# Substitutions in a minibinder against an archaeal thioredoxin

The target was thioredoxin from Methanocaldococcus jannaschii: MVRVMVVIRIFGTGCPKCNQTYENVKKAVEELGIDAEIVKVTDVNEIAEWVFVTPGVAFDDVIVFEGKIPSVEEIKEELKSYLEGK

The starting binder was a helical miniprotein of 91 residues: SSFAEIFVAFFSAEGFEKFLREALEGVSEDTIEKLLESLFEDPEIKRKFLRMLRAPTPEEAYEIAKELAEENPELKEAFYKFVDFFVKLKQ

On the target, the site ran from a helix bearing Val44, Asn45, Ile47, Ala48, Glu49 and Trp50 into a largely hydrophobic loop of Val51, Phe52, Val53 and Thr54. Strand residues Ile63 and Glu66 and loop residue Gly67 completed it.

All structures and binding outcomes here were computed, not measured. Each round began from the best design so far, the baseline.

## Round 1

The binder's alanine 4 went to methionine, serine 12 to valine and phenylalanine 16 to leucine. Ala4 and Ser12 had grazed target Ala48 and Val53, respectively, while Phe16 lay against target Phe52 and Val53. Predicted binding was greatly reduced, with no reliable pose. Lost aromatic packing or crowding at the small positions could have been responsible.

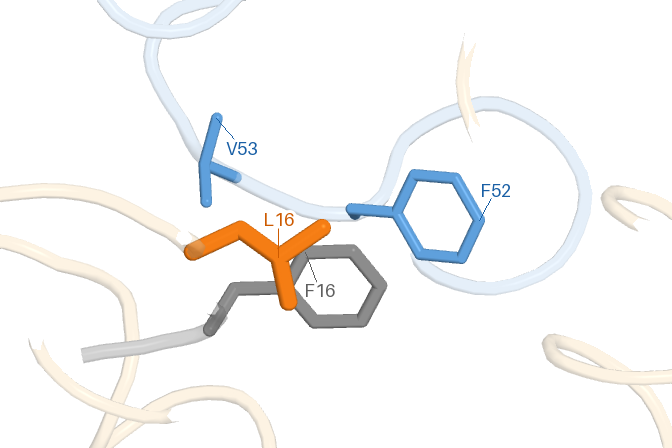
Phenylalanine 16 (gray, old) to leucine (orange, new), with target Phe52 and Val53 in blue. Throughout, dashed lines are the polar contacts of just the one model drawn; the text goes by what most predictions agree on, which may be fewer bonds.

## Round 2

Phenylalanine 40 was changed to glutamate and leucine 50 to methionine. Phe40 had touched target Phe52 and Glu66, and Leu50 target Trp50, Val51 and Phe52. The modelled interface deteriorated sharply, and the binder's placement became uncertain. A carboxylate near target Glu66 may have been repelled, though the methionine could also have hurt.

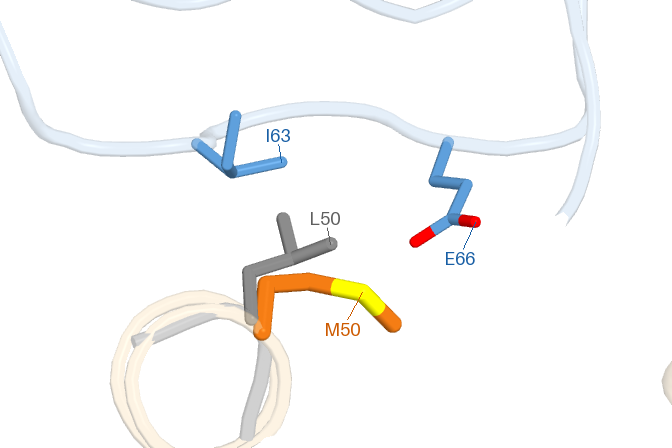
Leucine 50 to methionine with target Ile63 and Glu66, the old binder overlaid on the new pose.

## Round 3

Valine 8 went to tyrosine, leucine 39 to asparagine and leucine 50 to tyrosine. Val8 had rested on target Ala48, and both leucines had met target Phe52. By the model, this variant was far less likely to bind. No dependable pose emerged, perhaps because bulky rings and a polar amide disrupted close aliphatic packing.

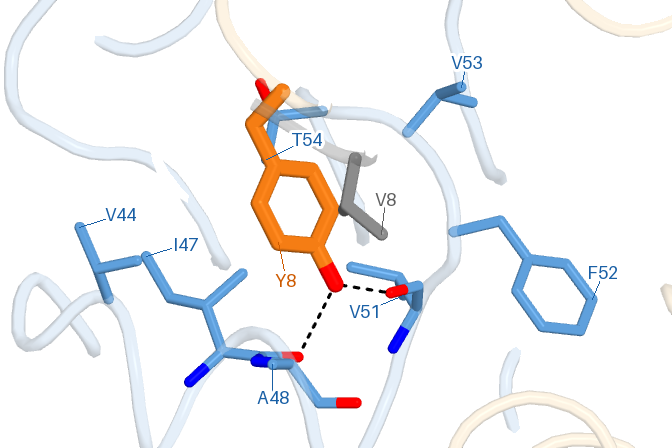
Valine 8 to tyrosine, binders overlaid, with target residues including Ile47, Ala48 and Phe52.

## Round 4

Phenylalanine 10 went to histidine, aspartate 30 to glutamate and tyrosine 62 to arginine. None had touched the target consistently. Predicted binding was essentially unchanged, and the baseline stayed. The new side chains also lacked steady contacts, although binder Phe3, Ala4 and Phe7 now packed against target Ala48, Val44 and Ile47, respectively.

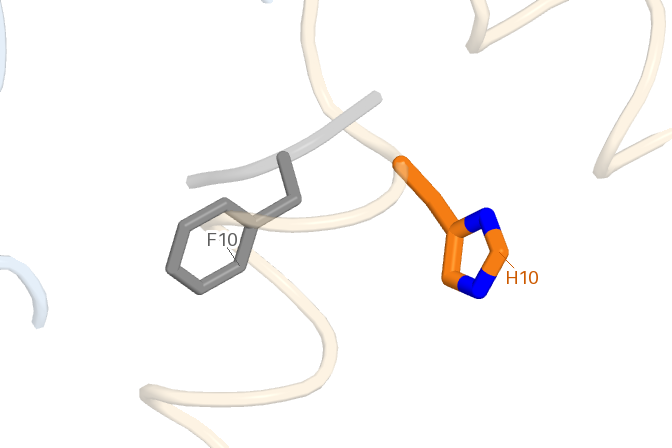
Phenylalanine 10 to histidine, with no target residue nearby.

## Round 5

The substitutions were valine 8 to isoleucine, phenylalanine 11 to isoleucine and arginine 54 to glutamate. Val8 had met target Ala48, Phe11 had brushed target Val53 and Thr54, and Arg54 had lain against target Ala48 and Glu49. Predicted binding fell steeply, leaving no trustworthy pose. Charge reversal beside target Glu49 was one plausible cause.

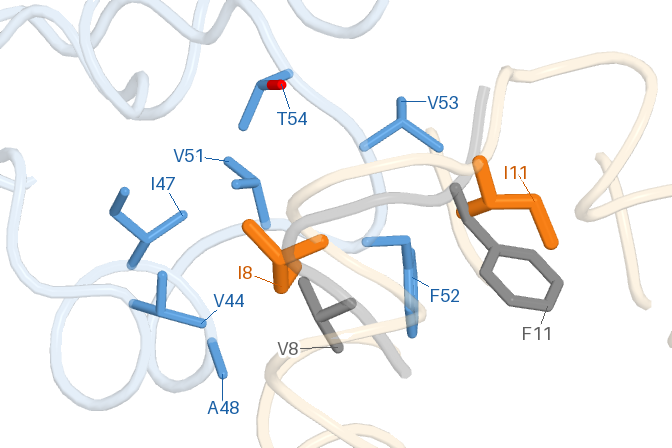
Valine 8 and phenylalanine 11 to isoleucine, with target residues including Ala48, Val53 and Thr54.

## Round 6

Phenylalanine 7 went to methionine, arginine 54 to lysine and lysine 66 to arginine. Only Arg54 had made steady contact, with target Ala48 and Glu49. Predicted binding improved, and this became the baseline.

Lys54 formed a salt bridge with target Glu49 and hydrogen bonds to target Asn45, including its backbone. Met7 reached target Phe52, while Arg66 made no lasting contact. The polar pairing and the added hydrophobic cover could each have helped, but neither was tested alone.

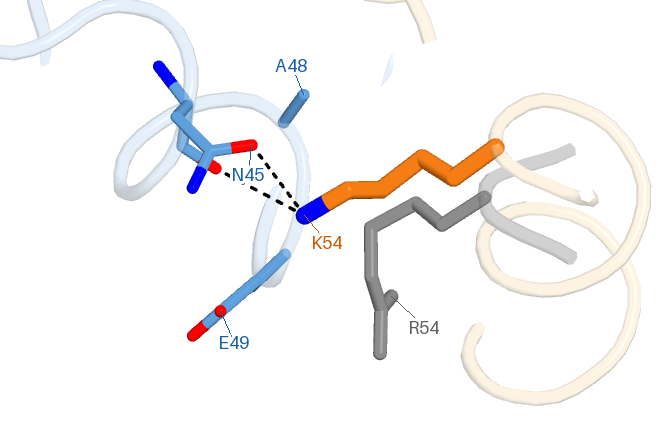
Arginine 54 to lysine, with target Asn45, Ala48 and Glu49.

## Round 7

Glutamate 5 went to glutamine, serine 12 to isoleucine and lysine 54 to tyrosine. Glu5 had touched target Val44 and Asn45, Ser12 had grazed target Val53, and Lys54 had engaged target Asn45 and Glu49. The modelled interface deteriorated badly and could not be placed with confidence. Tyrosine could not supply lysine's salt bridge, which probably contributed.

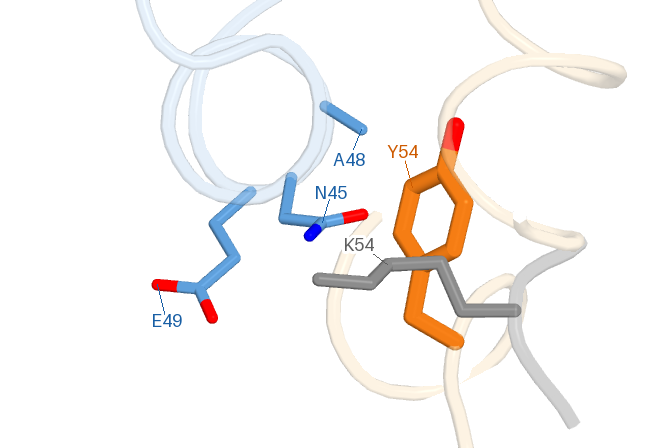
Lysine 54 to tyrosine, with target Asn45, Ala48 and Glu49.

## Round 8

Lysine 46 was changed to histidine and leucine 53 to glutamate. Both had flanked target Phe52, and Lys46 had formed a salt bridge with target Glu66. Predicted binding was reduced.

Both replacements still touched target Phe52, but the salt bridge gave way to a hydrogen bond, and binder Met7 left the ring. Weaker charge pairing or a carboxylate beside the ring apparently outweighed new packing by binder Glu5, Ala9 and Ala13.

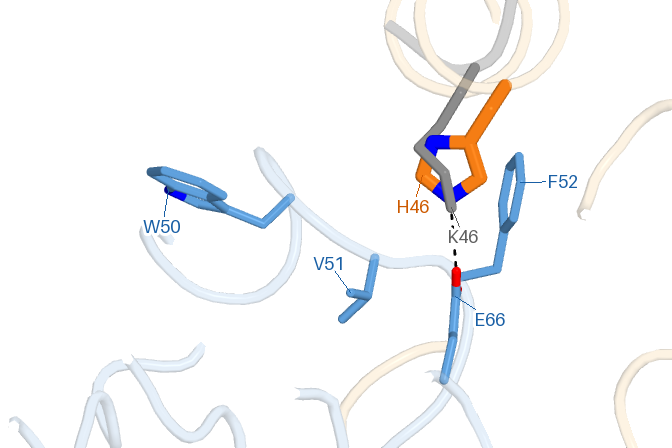
Lysine 46 to histidine, with target Trp50, Val51, Phe52 and Glu66.

## Round 9

Alanine 4 went to valine and valine 8 to leucine. Ala4 had just reached target Ala48, and Val8 had sat against target Ile47 and Ala48. The model made this variant much less likely to bind.

Val4 packed against target Ala48, and Leu8 spread across target Val44, Ile47, Ala48, Val53 and Thr54, with a backbone hydrogen bond to the last. However, Glu5 lost target Asn45 and Met7 lost target Phe52. The extra bulk may have gained local contact by pushing its neighbours out of position.

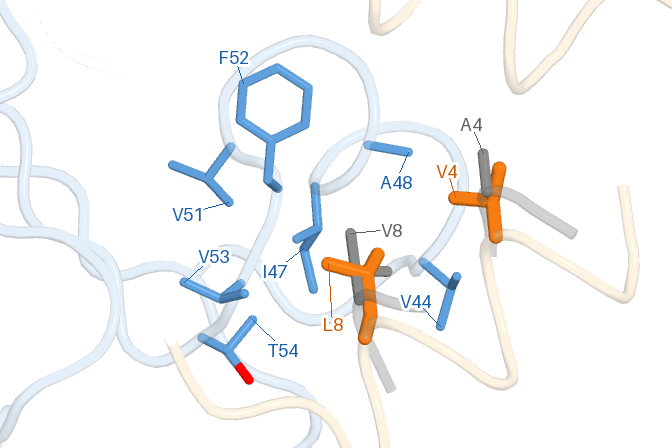
Valine 8 to leucine and alanine 4 to valine, with target residues including Ile47, Ala48 and Thr54.

## Round 10

Alanine 9, lightly touching target Val44, went to glutamine, and lysine 90, without steady contact, to methionine. The modelled interface improved slightly, and both entered the baseline. Gln9 now packed against target Val44, a possible source of the gain, while Met90 stayed off the interface.

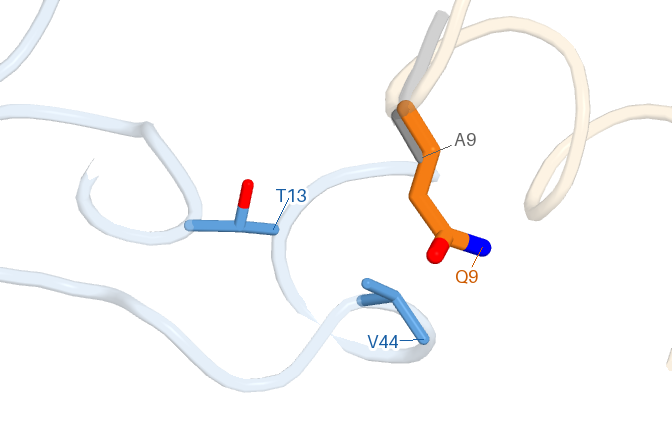
Alanine 9 to glutamine, with target Thr13 and Val44.

## Round 11

Serine 12 went to tyrosine, lysine 46 to valine and phenylalanine 49 to serine. Ser12 had skimmed target Val53, the others had contacted target Phe52, and Lys46 had also paired with target Glu66. Predicted binding dropped sharply, without a convincing pose. Removing both a charge partner and an aromatic neighbour was a likely cost.

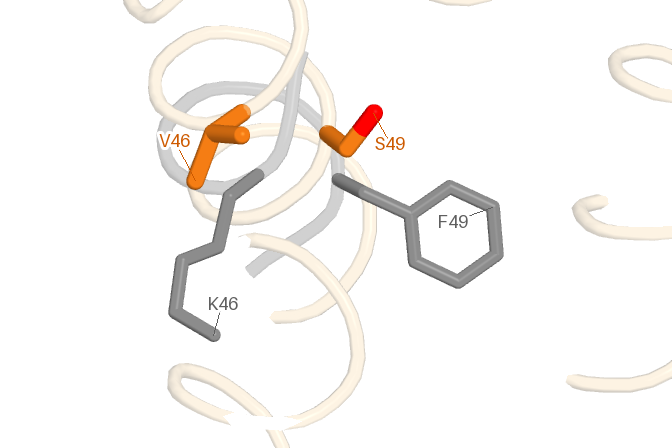
Lysine 46 to valine and phenylalanine 49 to serine, binders overlaid, with no target residue nearby.

## Round 12

Glutamine 9 was changed to leucine and leucine 50 to lysine. Gln9 had touched target Val44, and Leu50 target Trp50, Val51 and Phe52. Binding became far less likely by the model, which found no reliable arrangement. A charge against that hydrophobic stretch was the chemically likelier cause.

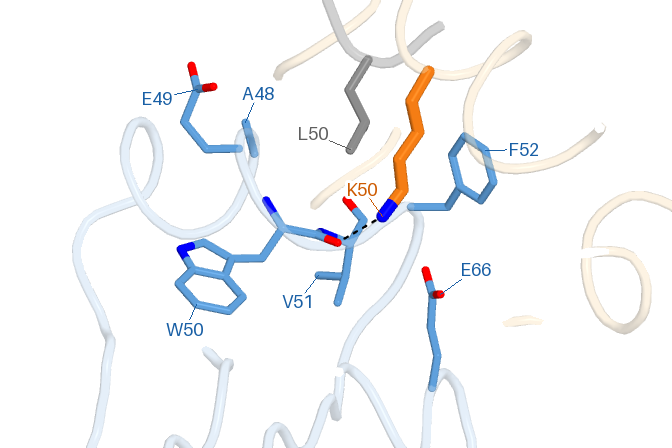
Leucine 50 to lysine, with target residues including Trp50, Val51 and Phe52.

## Round 13

Glutamine 9 went to leucine, lysine 18 to arginine and tyrosine 62 to arginine. Only Gln9 had a steady partner, target Val44. Predicted binding was about the same, and the baseline stood.

Leu9 kept that contact. Binder Val8 gained target Val44 but lost target Phe52 and its backbone hydrogen bond to target Thr54. Tolerance of Leu9 here pointed to Lys50 as the problem in round 12.

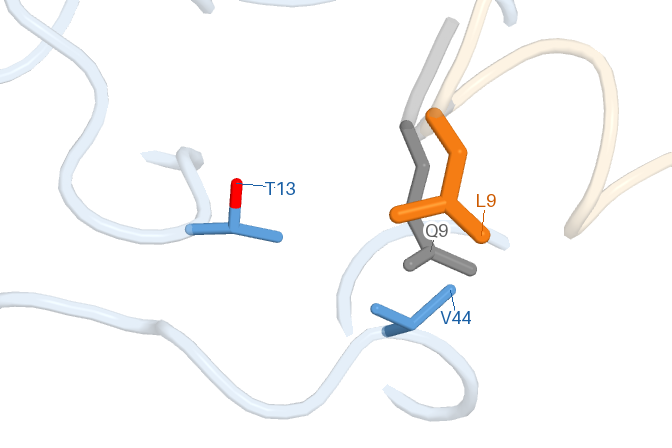
Glutamine 9 to leucine, with target Thr13 and Val44.

## Round 14

Alanine 4 went to phenylalanine, valine 8 to asparagine and phenylalanine 40 to tyrosine. Ala4 had grazed target Ala48; Val8 had engaged target Ile47, Ala48, Val51, Phe52 and Thr54; Phe40 had met target Phe52 and Glu66. The modelled interface deteriorated severely, leaving the pose uncertain. Added bulk or buried polar groups could have explained it.

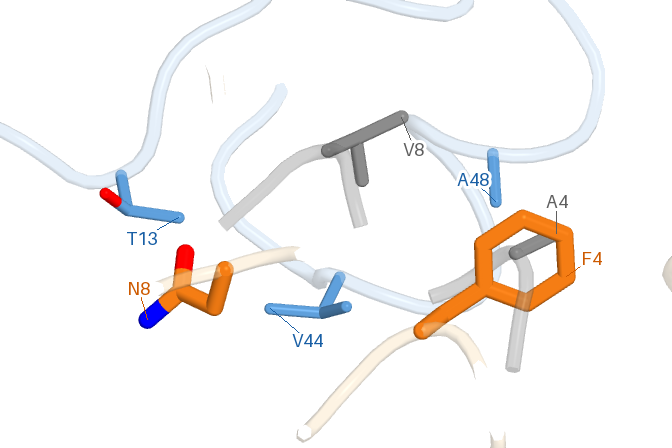
Valine 8 to asparagine and alanine 4 to phenylalanine, binders overlaid, with target Thr13, Val44 and Ala48.

## Round 15

Phenylalanine 10 went to histidine, alanine 55 to serine and lysine 76 to glutamate. None had contacted the target steadily. Predicted binding improved, and all three joined the baseline. Their replacements made no steady contact either, so the contacts did not explain the gain.

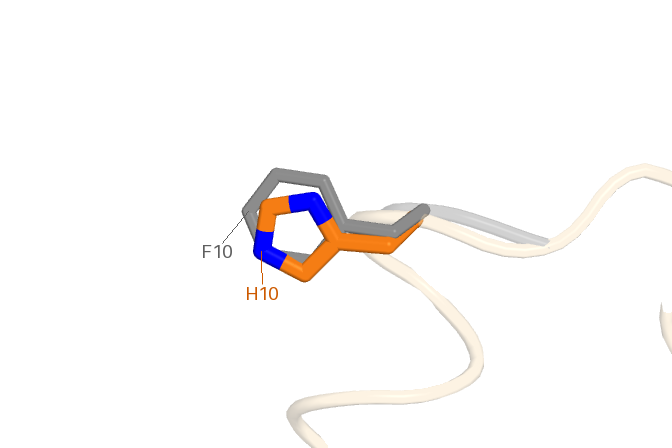
Phenylalanine 10 to histidine, with no target residue in range.

## Round 16

Lysine 18 went to glutamate and lysine 34 to arginine, both outside the steady interface. Predicted binding hardly moved, and neither was kept. Neither replacement engaged the target, though binder Leu50 picked up target Ala48.

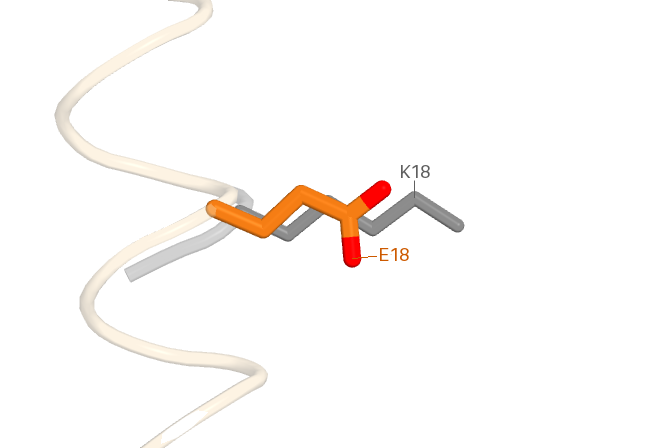
Lysine 18 to glutamate, with no target residue nearby.

## Round 17

Isoleucine 32 went to valine and aspartate 84 to glutamate; neither had a regular target partner. The variant was about as likely to bind, by the model, so the baseline remained. Both conservative replacements stayed off the interface, while binder Glu5 gained a hydrogen bond to target Asn45.

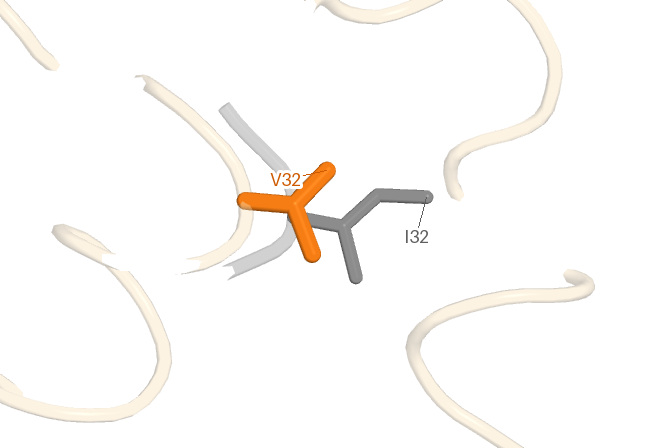
Isoleucine 32 to valine, with no target residue in range.

## Round 18

Methionine 7 went to phenylalanine and phenylalanine 40 to asparagine. Both had touched target Phe52, and Phe40 also target Glu66. Predicted binding was greatly reduced, and no dependable pose remained. Since the starting design had docked with Phe7, loss of the Phe40 ring seemed the larger problem.

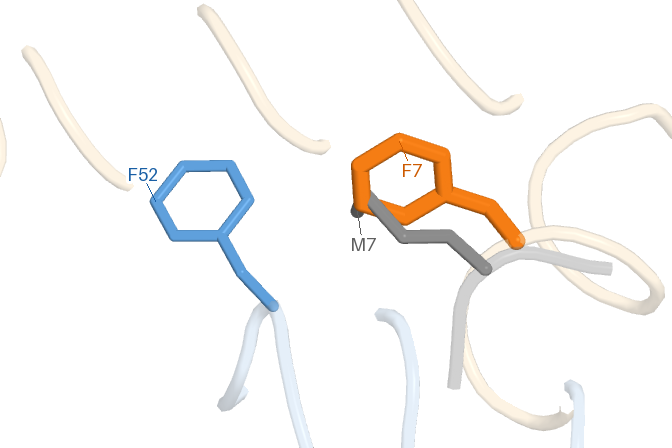
Methionine 7 to phenylalanine, with target Phe52.

## Round 19

Alanine 4 went to valine and phenylalanine 16 to tryptophan. Ala4 had brushed target Ala48, and Phe16 had covered target Phe52 and Val53. The modelled interface deteriorated drastically, with no secure placement. Either larger side chain may have exceeded the available room.

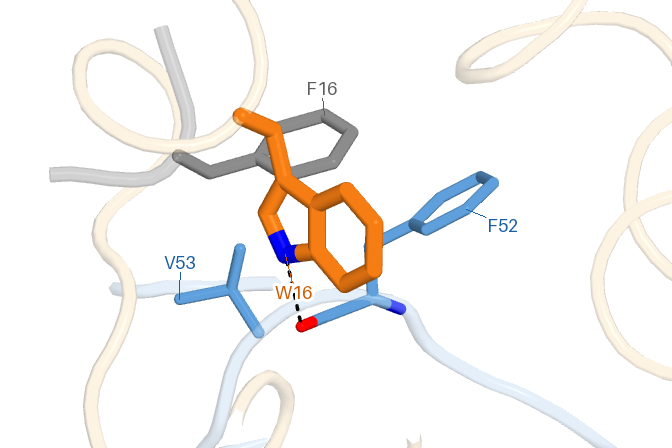
Phenylalanine 16 to tryptophan, with target Phe52 and Val53.

## The best design and what the target wanted

The best design combined the substitutions of rounds 6, 10 and 15: SSFAEIMVQHFSAEGFEKFLREALEGVSEDTIEKLLESLFEDPEIKRKFLRMLKSPTPEEAYEIARELAEENPELEEAFYKFVDFFVKLMQ

Its predicted binding was much improved over the start, and its interface was modelled with moderate confidence.

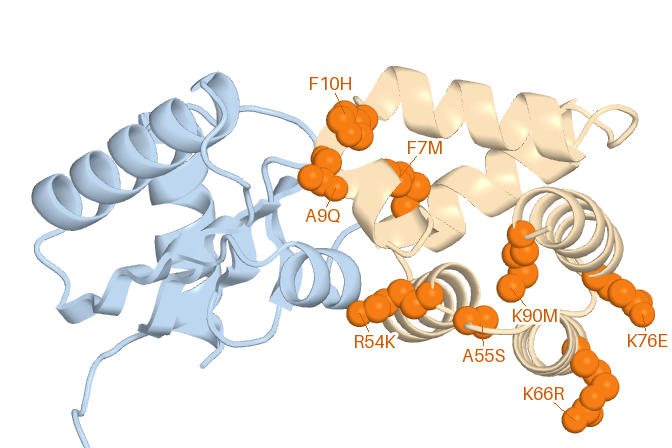
The final complex, with the target pale blue, the binder pale orange and substituted side chains as orange spheres.

The predictions favored a hydrophobic enclosure for target Phe52, built from binder Met7, Val8, Phe16, Leu39, Phe40, Phe49, Leu50 and Leu53. At its edges they favored lysines at binder positions 46 and 54, the first pairing with target Glu66 and the second with target Glu49 and Asn45. Binder Val8 also covered target Ile47 and Ala48 and made a backbone hydrogen bond to target Thr54. Binder Glu5 and Gln9 rested against target Val44, with leucine tolerated at position 9.

Because substitutions came in groups, individual preferences remained inferences. Still, the predictions favored keeping binder positions 4 and 12 small, valine at 8, phenylalanine at 16 and 40, and leucine at 50. They disfavored variants that crowded the first helix, put polar or charged groups into the enclosure, or removed the positive charges facing the target's glutamates.